Engineer: The target is a SpoVG family protein from Bacteria candidate phyla, possibly one domain of it: MISYISEIQIIPVKPKAGIIAFASFVLNKDLFLGSIAVVTRPTGGFRLLYPTHKSGTKNFSIYHPINKKCAQEIENVIIKKFEEVMTHDRYSCYDPS

The starting minibinder is: MSIVEEFKEVISKFPPYIKHKIREGDDGIIVFLFQVDTKTGEPLPGAQGIFLPAKEYKSKKLRKKAKRRVERMARRFLRQIEYRMRLNQ

The two are predicted to dock like this:
């Protein structure tokens, strides 16, 4: 089953602690989900880190997908948008110097 | 030579359809690689990236290791591109 994912926003940030952007989207036109970090994979791609809360010695998920197909679809559309944002830059133009 | 220029030099050894963006932040640097379509010039999906913490490239001793990591990522990316080209023939 494929969830409806819309209003994807990517906010690039100065790289810090491995995070290079934050993402948000609207699920099924009803639920805004934000504070998703974009980080690199060891294999060279990108992945999402869903927000967590630290309590004592444990980290607790604030929210995360519980269905692998849904999780993959969210990741695919967010990473697609992330790549579109990151490849649109004046510095990708010809540099004659 | 800055670390950014050293990474650009490493990447320049790869085919021209592999483009890069390099961003240095407060505690590290990201090297972002992507493929462009040679006919249209448009970015293609499947970009790769590596984040290196600042402590891994701030000294001259560590720069060689950092450059090898970038080169390894670029070679892996090239292999992925060439595999996809073979499948499309």
């Amino acid at each position: 089953m494929i969830s409806y994912i819309s209003e994807i926003q990517i906010i690039p940030v100065k790289p810090k602690a491995g995070i290079i952007a934050f993402a948000s989207f609207v699920l099924n036109k009803d639920l805004f989900l934000g504070s998703i970090a974009v980080v690199t994979r060891p294999t060279g791609g990108f992945r999402l880190l869903y927000p967590t809360h630290k309590s004592g010695t444990k980290n607790f998920s604030i929210y995360h997908p519980i269905n692998k197909k849904c999780a993959q679809e969210i990741e695919n559309v967010i990473i697609k948008k992330f790549e579109e944002v990151m490849t649109h830059d004046r510095y990708s133009c010809y540099d004659p110097s | 030579m800055s670390i950014v220029e050293e990474f650009k030099e490493v990447i320049s050894k790869f085919p021209p359809y592999i483009k890069h963006k390099i961003r240095e932040g407060d505690d590290g640097i990201i090297v972002f690689l992507f493929q462009v379509d040679t006919k249209t010039g448009e970015p293609l999906p499947g970009a790769q990236g590596i984040f290196l913490p600042a402590k891994e490239y701030k000294s001259k001793k560590l720069r060689k290791k950092a450059k090898r990591r970038v080169e390894r990522m670029a070679r892996r990316f090239l292999r992925q591109i060439e595999y996809r080209m073979r499948l499309n023939q």

Analyst: All structures and binding effects here are predictions from computer-built interfaces, not measurements.

Engineer: What does P43V, in a binder loop, do?

Analyst: The candidate is expected to be a much weaker binder. Both Pro43 and its replacement rest against the target's Thr87, so the contacts don't explain the drop. Proline restricts the backbone and may hold this loop in shape. The starting design remains the incumbent.

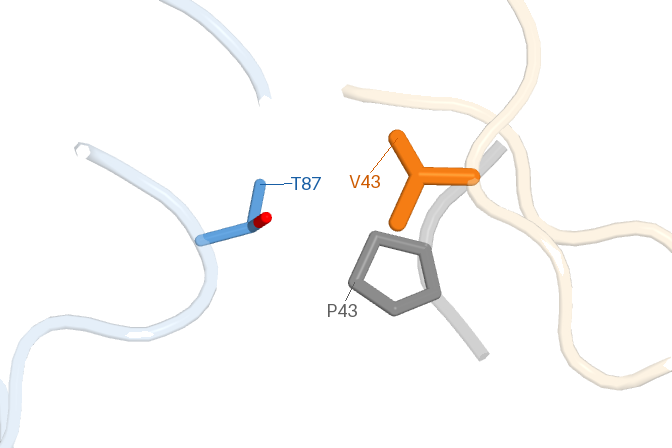
P43V beside the target's Thr87, with the old side chain gray, the new one orange and target residues blue. Throughout, dashed lines are the polar contacts of just the one model drawn; some don't hold up in repeat predictions, and the text doesn't count them.

Engineer: How about F34Y in strand 2, G49A in strand 3, and Q80I and R84K in helix 3?

Analyst: Together they give an expected stronger binder, which becomes the incumbent. Ala49 keeps the glycine's backbone hydrogen bond with the target's Gly44, and its methyl group now reaches the target's Phe46. Tyr34 meets the target's Thr87 as phenylalanine did, while positions 80 and 84 have no lasting target contact. The binder's Asp26 loses its backbone bond with the target's Pro15. The new nonpolar contact may help, but no change can be credited alone.

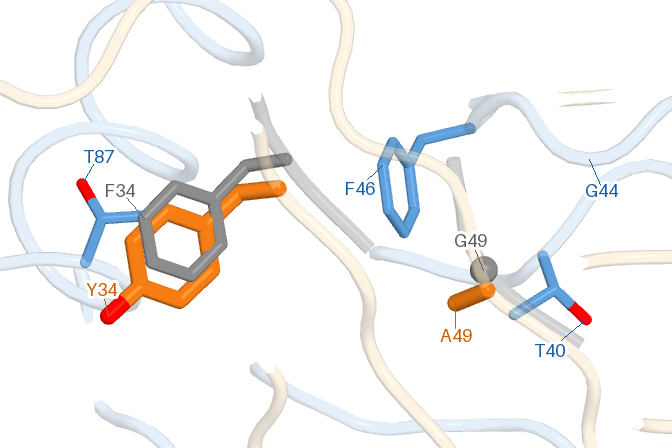
G49A and F34Y with the target's Thr40, Gly44, Phe46 and Thr87.

Engineer: And L44Q in a loop, with M73F in helix 3?

Analyst: This candidate is expected to be a stronger binder, and both changes carry forward. Gln44, like the leucine, only grazes the target's Glu83. Phe73 brushes the target's Gly44, where methionine had no regular contact, and the binder's Arg76 stops leaning on the target's Thr43. These small shifts leave the gain unexplained.

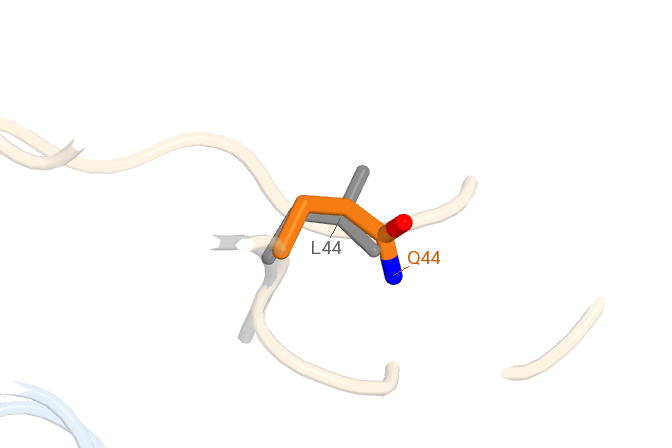
L44Q, with no target residue near enough to be drawn.

Engineer: What happens with A49S?

Analyst: Expect a much weaker binder. Ser49 keeps the contacts with the target's Gly44 and Phe46 and adds hydrogen bonds to its Thr40. The binder's Gln48 also gains a bond to the target's Gly45 backbone, though its Phe51 leaves the target's Ala17. Burying a hydroxyl beside an aromatic ring may cost more in lost water interactions than the new bonds repay. Ala49 stays.

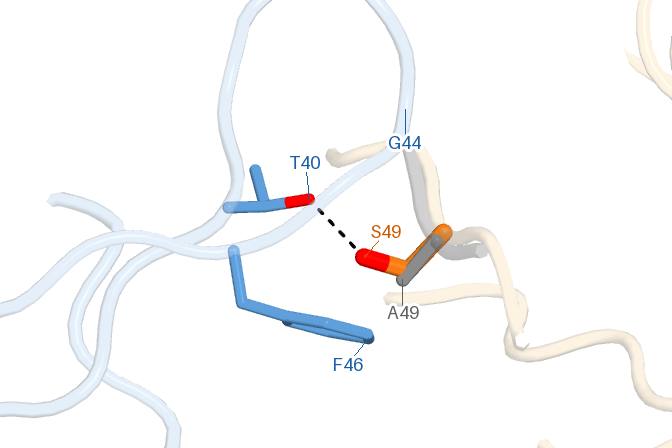
A49S with the target's Thr40, Gly44 and Phe46.

Engineer: What about K8R in helix 1 and G25N in a loop?

Analyst: The pair is expected to make a far weaker binder, so the incumbent stands. Position 8 stays off the interface. Gly25 only skimmed the target's Lys14 and Pro15, whereas Asn25 hydrogen-bonds to the Pro15 backbone, and the binder's Arg76 settles against the target's Thr43 again. However, the binder's Asp27 loses both its contact with the target's Lys16 and its bond to the Ala17 backbone. Replacing glycine may reshape the loop at Asp27's expense.

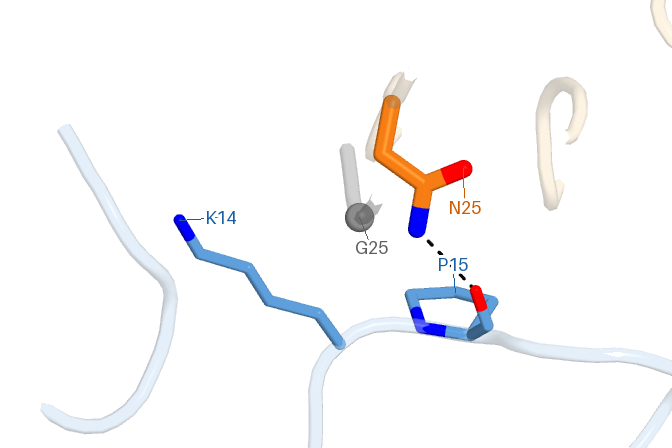
G25N with the target's Lys14 and Pro15.

Engineer: How does Y34A compare?

Analyst: A much weaker binder is expected. Ala34 still touches the target's Thr87, but a methyl group covers far less surface than a ring. The aromatic side chain probably fills space at the interface or supports the binder's own fold. Tyr34 is retained.

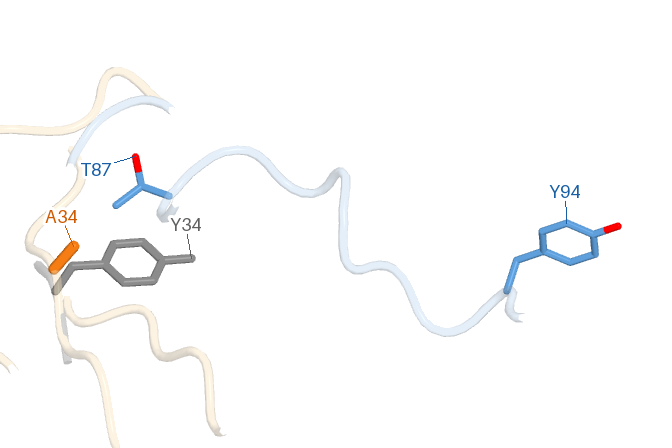
Y34A with the target's Thr87 and Tyr94.

Engineer: Take the loop changes D27E and A47Y.

Analyst: That candidate is expected to be a far weaker binder and is dropped. It has no reliable placement on the target, so its contacts are unknown. In the incumbent, Asp27 holds the target's Lys16 and Ala17, while Ala47 lies against the target's Glu83 and bonds to it through the backbone. Tyrosine may crowd that close approach, or glutamate may be too long for the Ala17 bond.

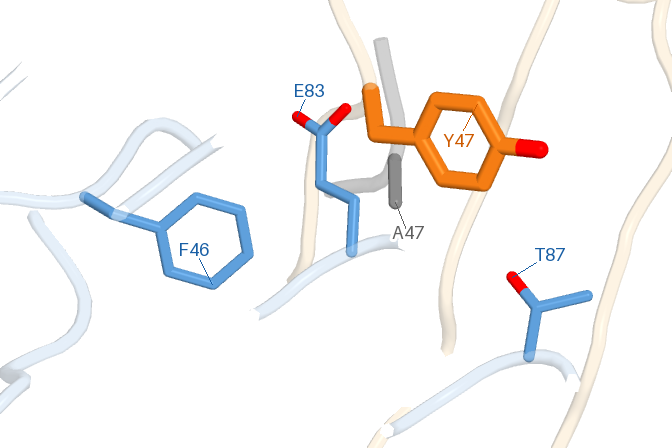
A47Y with the target's Phe46, Glu83 and Thr87.

Engineer: What of K19I and R23I in strand 1, with F32W in strand 2 and R76N in helix 3?

Analyst: The expected result is a much weaker binder, and none is kept. Trp32 retains the phenylalanine's contacts with the target's Phe46, Phe82 and Met86, but trades Thr87 for Ile20. Asn76 loses the arginine's hydrogen bond to the target's Thr43 backbone. Ile23 still meets the target's Pro15, position 19 stays clear, and the binder's Asp26 gains contacts with the target's Lys14 and Pro15. The larger ring or the lost bond could be responsible.

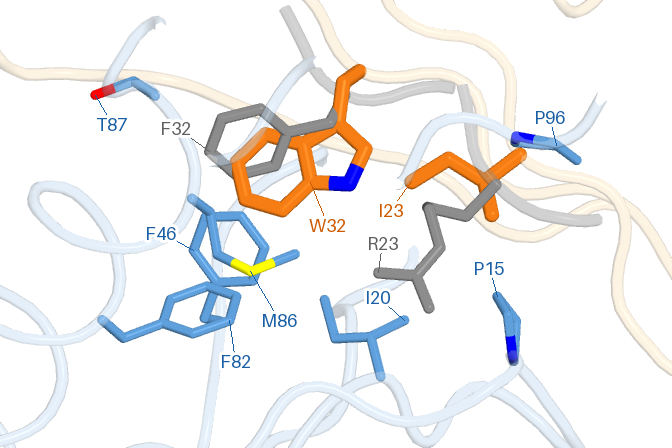
F32W and R23I with target residues including Pro15, Ile20, Phe46, Phe82, Met86 and Thr87.

Engineer: And I30F, in strand 2?

Analyst: It is expected to be a weaker binder, so the incumbent holds. Ile30 sits against the target's Pro15 and Ile20. Phe30 keeps those and also reaches Thr40 and Phe46, while the binder's Gln48 bonds to the target's Gly45 backbone. Touching more residues need not mean fitting better, and the ring may crowd this spot.

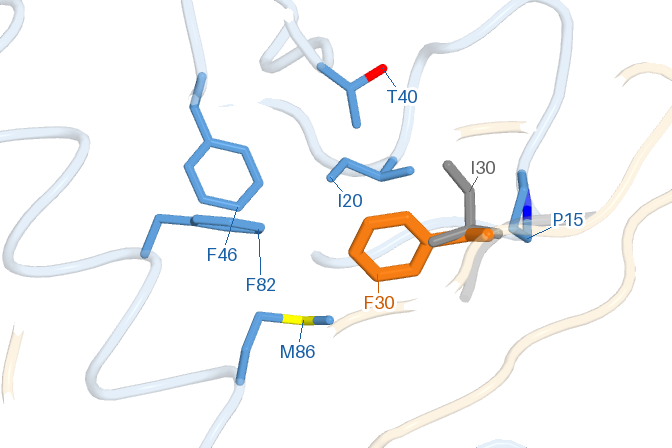
I30F with target residues including Pro15, Ile20, Thr40 and Phe46.

Engineer: Consider K19L, F32Y, G46K and Q48F.

Analyst: This set is expected to give a far weaker binder and is set aside. The complex is too uncertain to read new contacts from. Tyr32 would bring a hydroxyl toward the target's nonpolar Phe46, Phe82 and Met86. Lys46 adds bulk where the binder's glycine backbone bonds to the target's Glu83, and Phe48 replaces a glutamine lying against the target's Gly44. Any of these might disturb the fit. Lys19 had no consistent contact to lose.

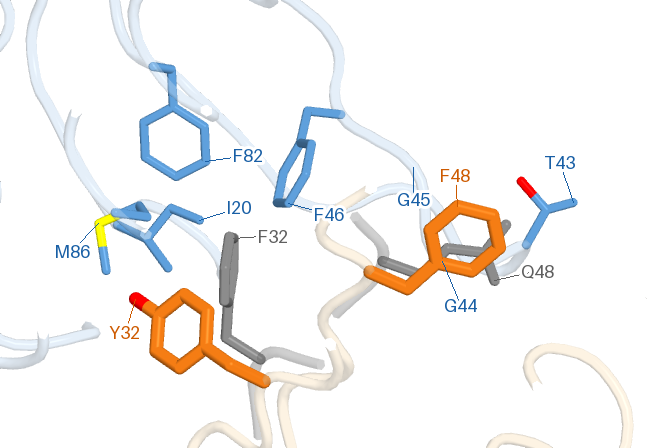
F32Y and Q48F with target residues including Gly44, Phe46, Phe82 and Met86.

Engineer: What comes of K8I, F32L, A49L and R76T?

Analyst: A far weaker binder is expected, with no dependable arrangement on the target, so the incumbent stays. Leu32 gives up the aromatic ring beside the target's Phe46 and Phe82, and Leu49 adds bulk next to the backbone bond with its Gly44. Thr76 is probably too short to bond to the target's Thr43, while Lys8 was off the interface. Their separate effects are unknown.

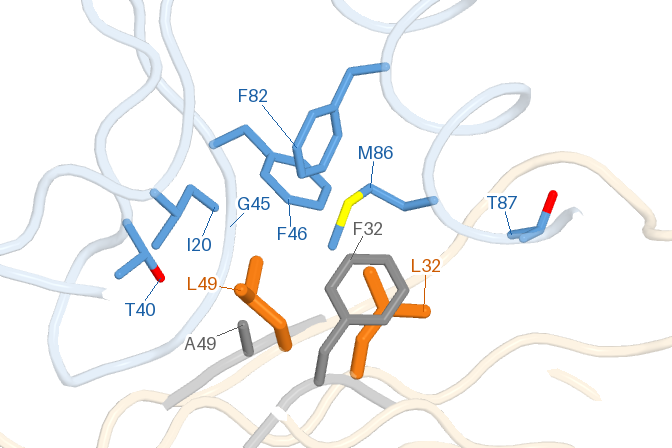
A49L and F32L with target residues including Thr40, Phe46, Phe82 and Met86.

Engineer: And R76K alone?

Analyst: It is expected to be about as strong a binder as the incumbent, which keeps Arg76. Lysine makes the same hydrogen bond to the target's Thr43 backbone, suggesting that either long, positively charged donor serves.

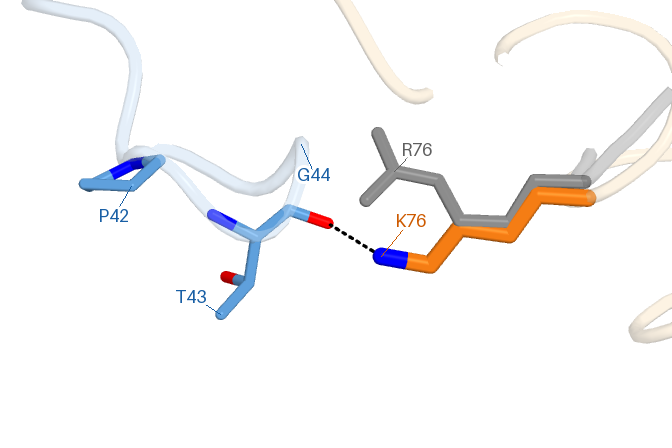
R76K with the target's Pro42, Thr43 and Gly44.

Engineer: What does I30A do?

Analyst: It is expected to yield a stronger binder and becomes the incumbent. Ala30 keeps the contact with the target's Pro15 but gives up Ile20, and the binder's Arg23 now lies against the target's Lys14 and Tyr94. Alanine ranks above isoleucine here, and isoleucine above phenylalanine, so less bulk plausibly lets neighbouring residues settle against the target.

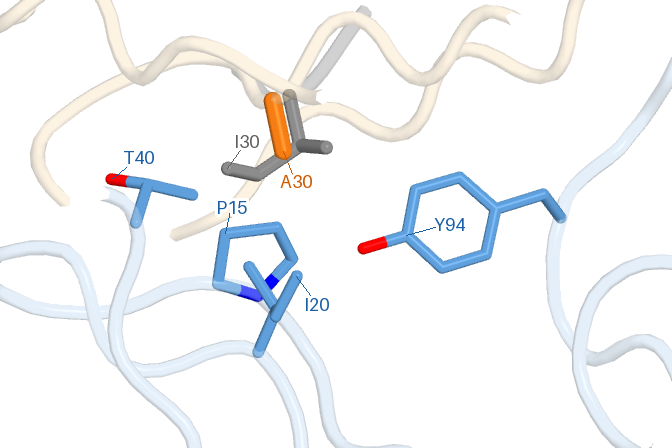
I30A with the target's Pro15, Ile20, Thr40 and Tyr94.

Engineer: How do K21L in strand 1, Q48I, F73W and R76Y fare?

Analyst: They are expected to produce a much weaker binder and are not adopted. Lys21 bonds to the target's Met86 backbone and rests on its Tyr94. Leu21 loses both interactions, lying against Met86 and Arg90 instead. Ile48 still meets the target's Gly44, Trp73 covers Thr43 and Gly44, and Tyr76 keeps the Thr43 bond but not the packing.

Elsewhere, the binder's Phe51 gains the target's Lys16, but Arg23 leaves the target's Lys14 and Tyr94, and Asp26 loses a salt bridge with Lys14. The added nonpolar contact apparently cannot offset these losses, though no single cause is isolated.

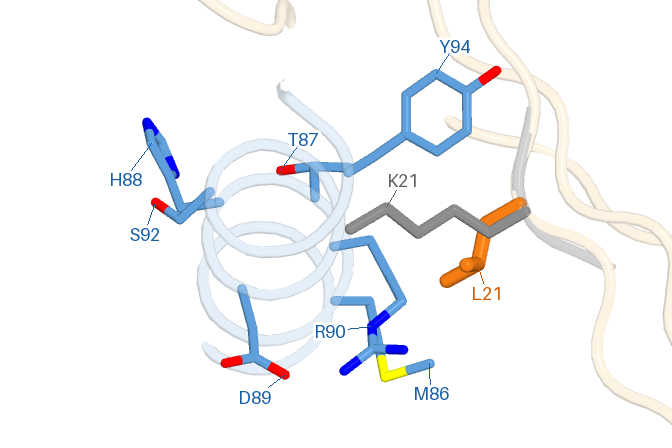
K21L with target residues including Met86, Arg90 and Tyr94.

Engineer: What about I22H in strand 1 and F51N in strand 3?

Analyst: Expect a far weaker binder, leaving the incumbent in place. Phe51 lies across the target's Pro15, Ala17 and Gly18, and Asn51 exchanges that for a hydrogen bond to Thr40. Position 22 only skims the target's Tyr94 either way. The binder's Lys21 also leaves Tyr94, Asp26 loses its salt bridge, and Asp27 loses its bond to the target's Ala17. The ring probably helps seat that target loop, although His22 may share the blame.

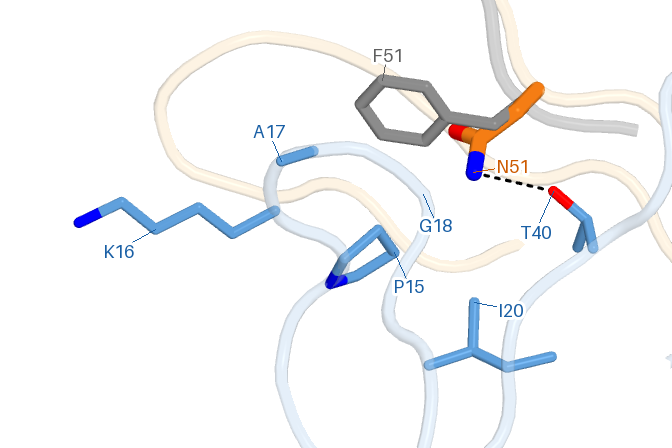
F51N with target residues including Pro15, Ala17, Gly18 and Thr40.

Engineer: And P45Y in a loop, with A49H?

Analyst: This candidate is expected to be a much weaker binder and is discarded. No trustworthy complex emerges. Pro45 only grazed the target's Glu83 but may shape the binder's loop. His49 puts a bulky, polar ring where alanine fits beside the target's Gly44 and Phe46. Either could be the cause.

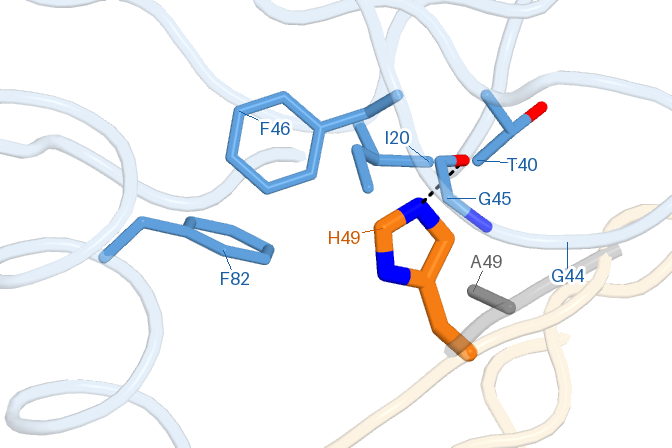
A49H with target residues including Thr40, Gly44 and Phe46.

Engineer: Which design is best overall?

Analyst: The one carrying I30A, F34Y, L44Q, G49A, M73F, Q80I and R84K. It is expected to be a much stronger binder than the start, and its interface is predicted with confidence: MSIVEEFKEVISKFPPYIKHKIREGDDGIAVFLYQVDTKTGEPQPGAQAIFLPAKEYKSKKLRKKAKRRVERFARRFLRIIEYKMRLNQ

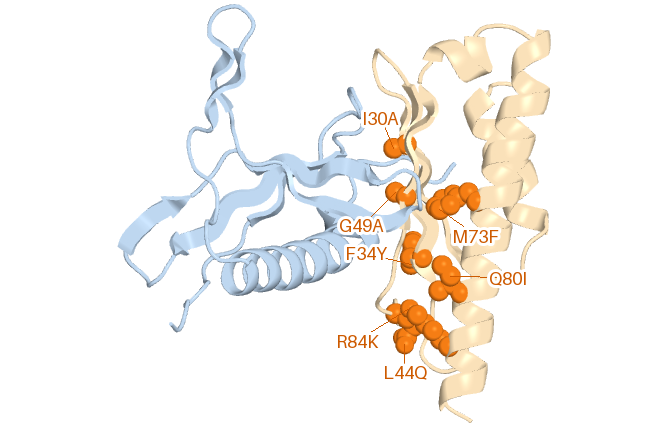
The final complex, with the target pale blue, the binder pale orange and side chains that differ from the start as orange spheres.

Engineer: What does this target want from a binder?

Analyst: The predictions favor aromatic cover with small residues nearby. The binder's Phe32 meets the target's Phe46, Phe82, Met86 and Thr87, and Phe51 covers the loop from Pro15 to Gly18, though both were changed only alongside other positions. Single changes support a ring at 34 and proline at 43, both by the target's Thr87, and alanine at 30 and 49.

Around these, the favored design keeps backbone bonds from its Gly46 and Ala47 to the target's Glu83, and from Ala49 to Gly44. Its Lys21 bonds to the target's Met86, Arg23 rests on Tyr94, Asp26 pairs with Lys14, and Asp27 bonds to Ala17. Arginine or lysine suits position 76, facing the target's Thr43.

The predictions argue against bulk at 30, a hydroxyl and probably large side chains at 49, and gaining new contacts at the cost of those with the target's Lys14 to Gly18 loop.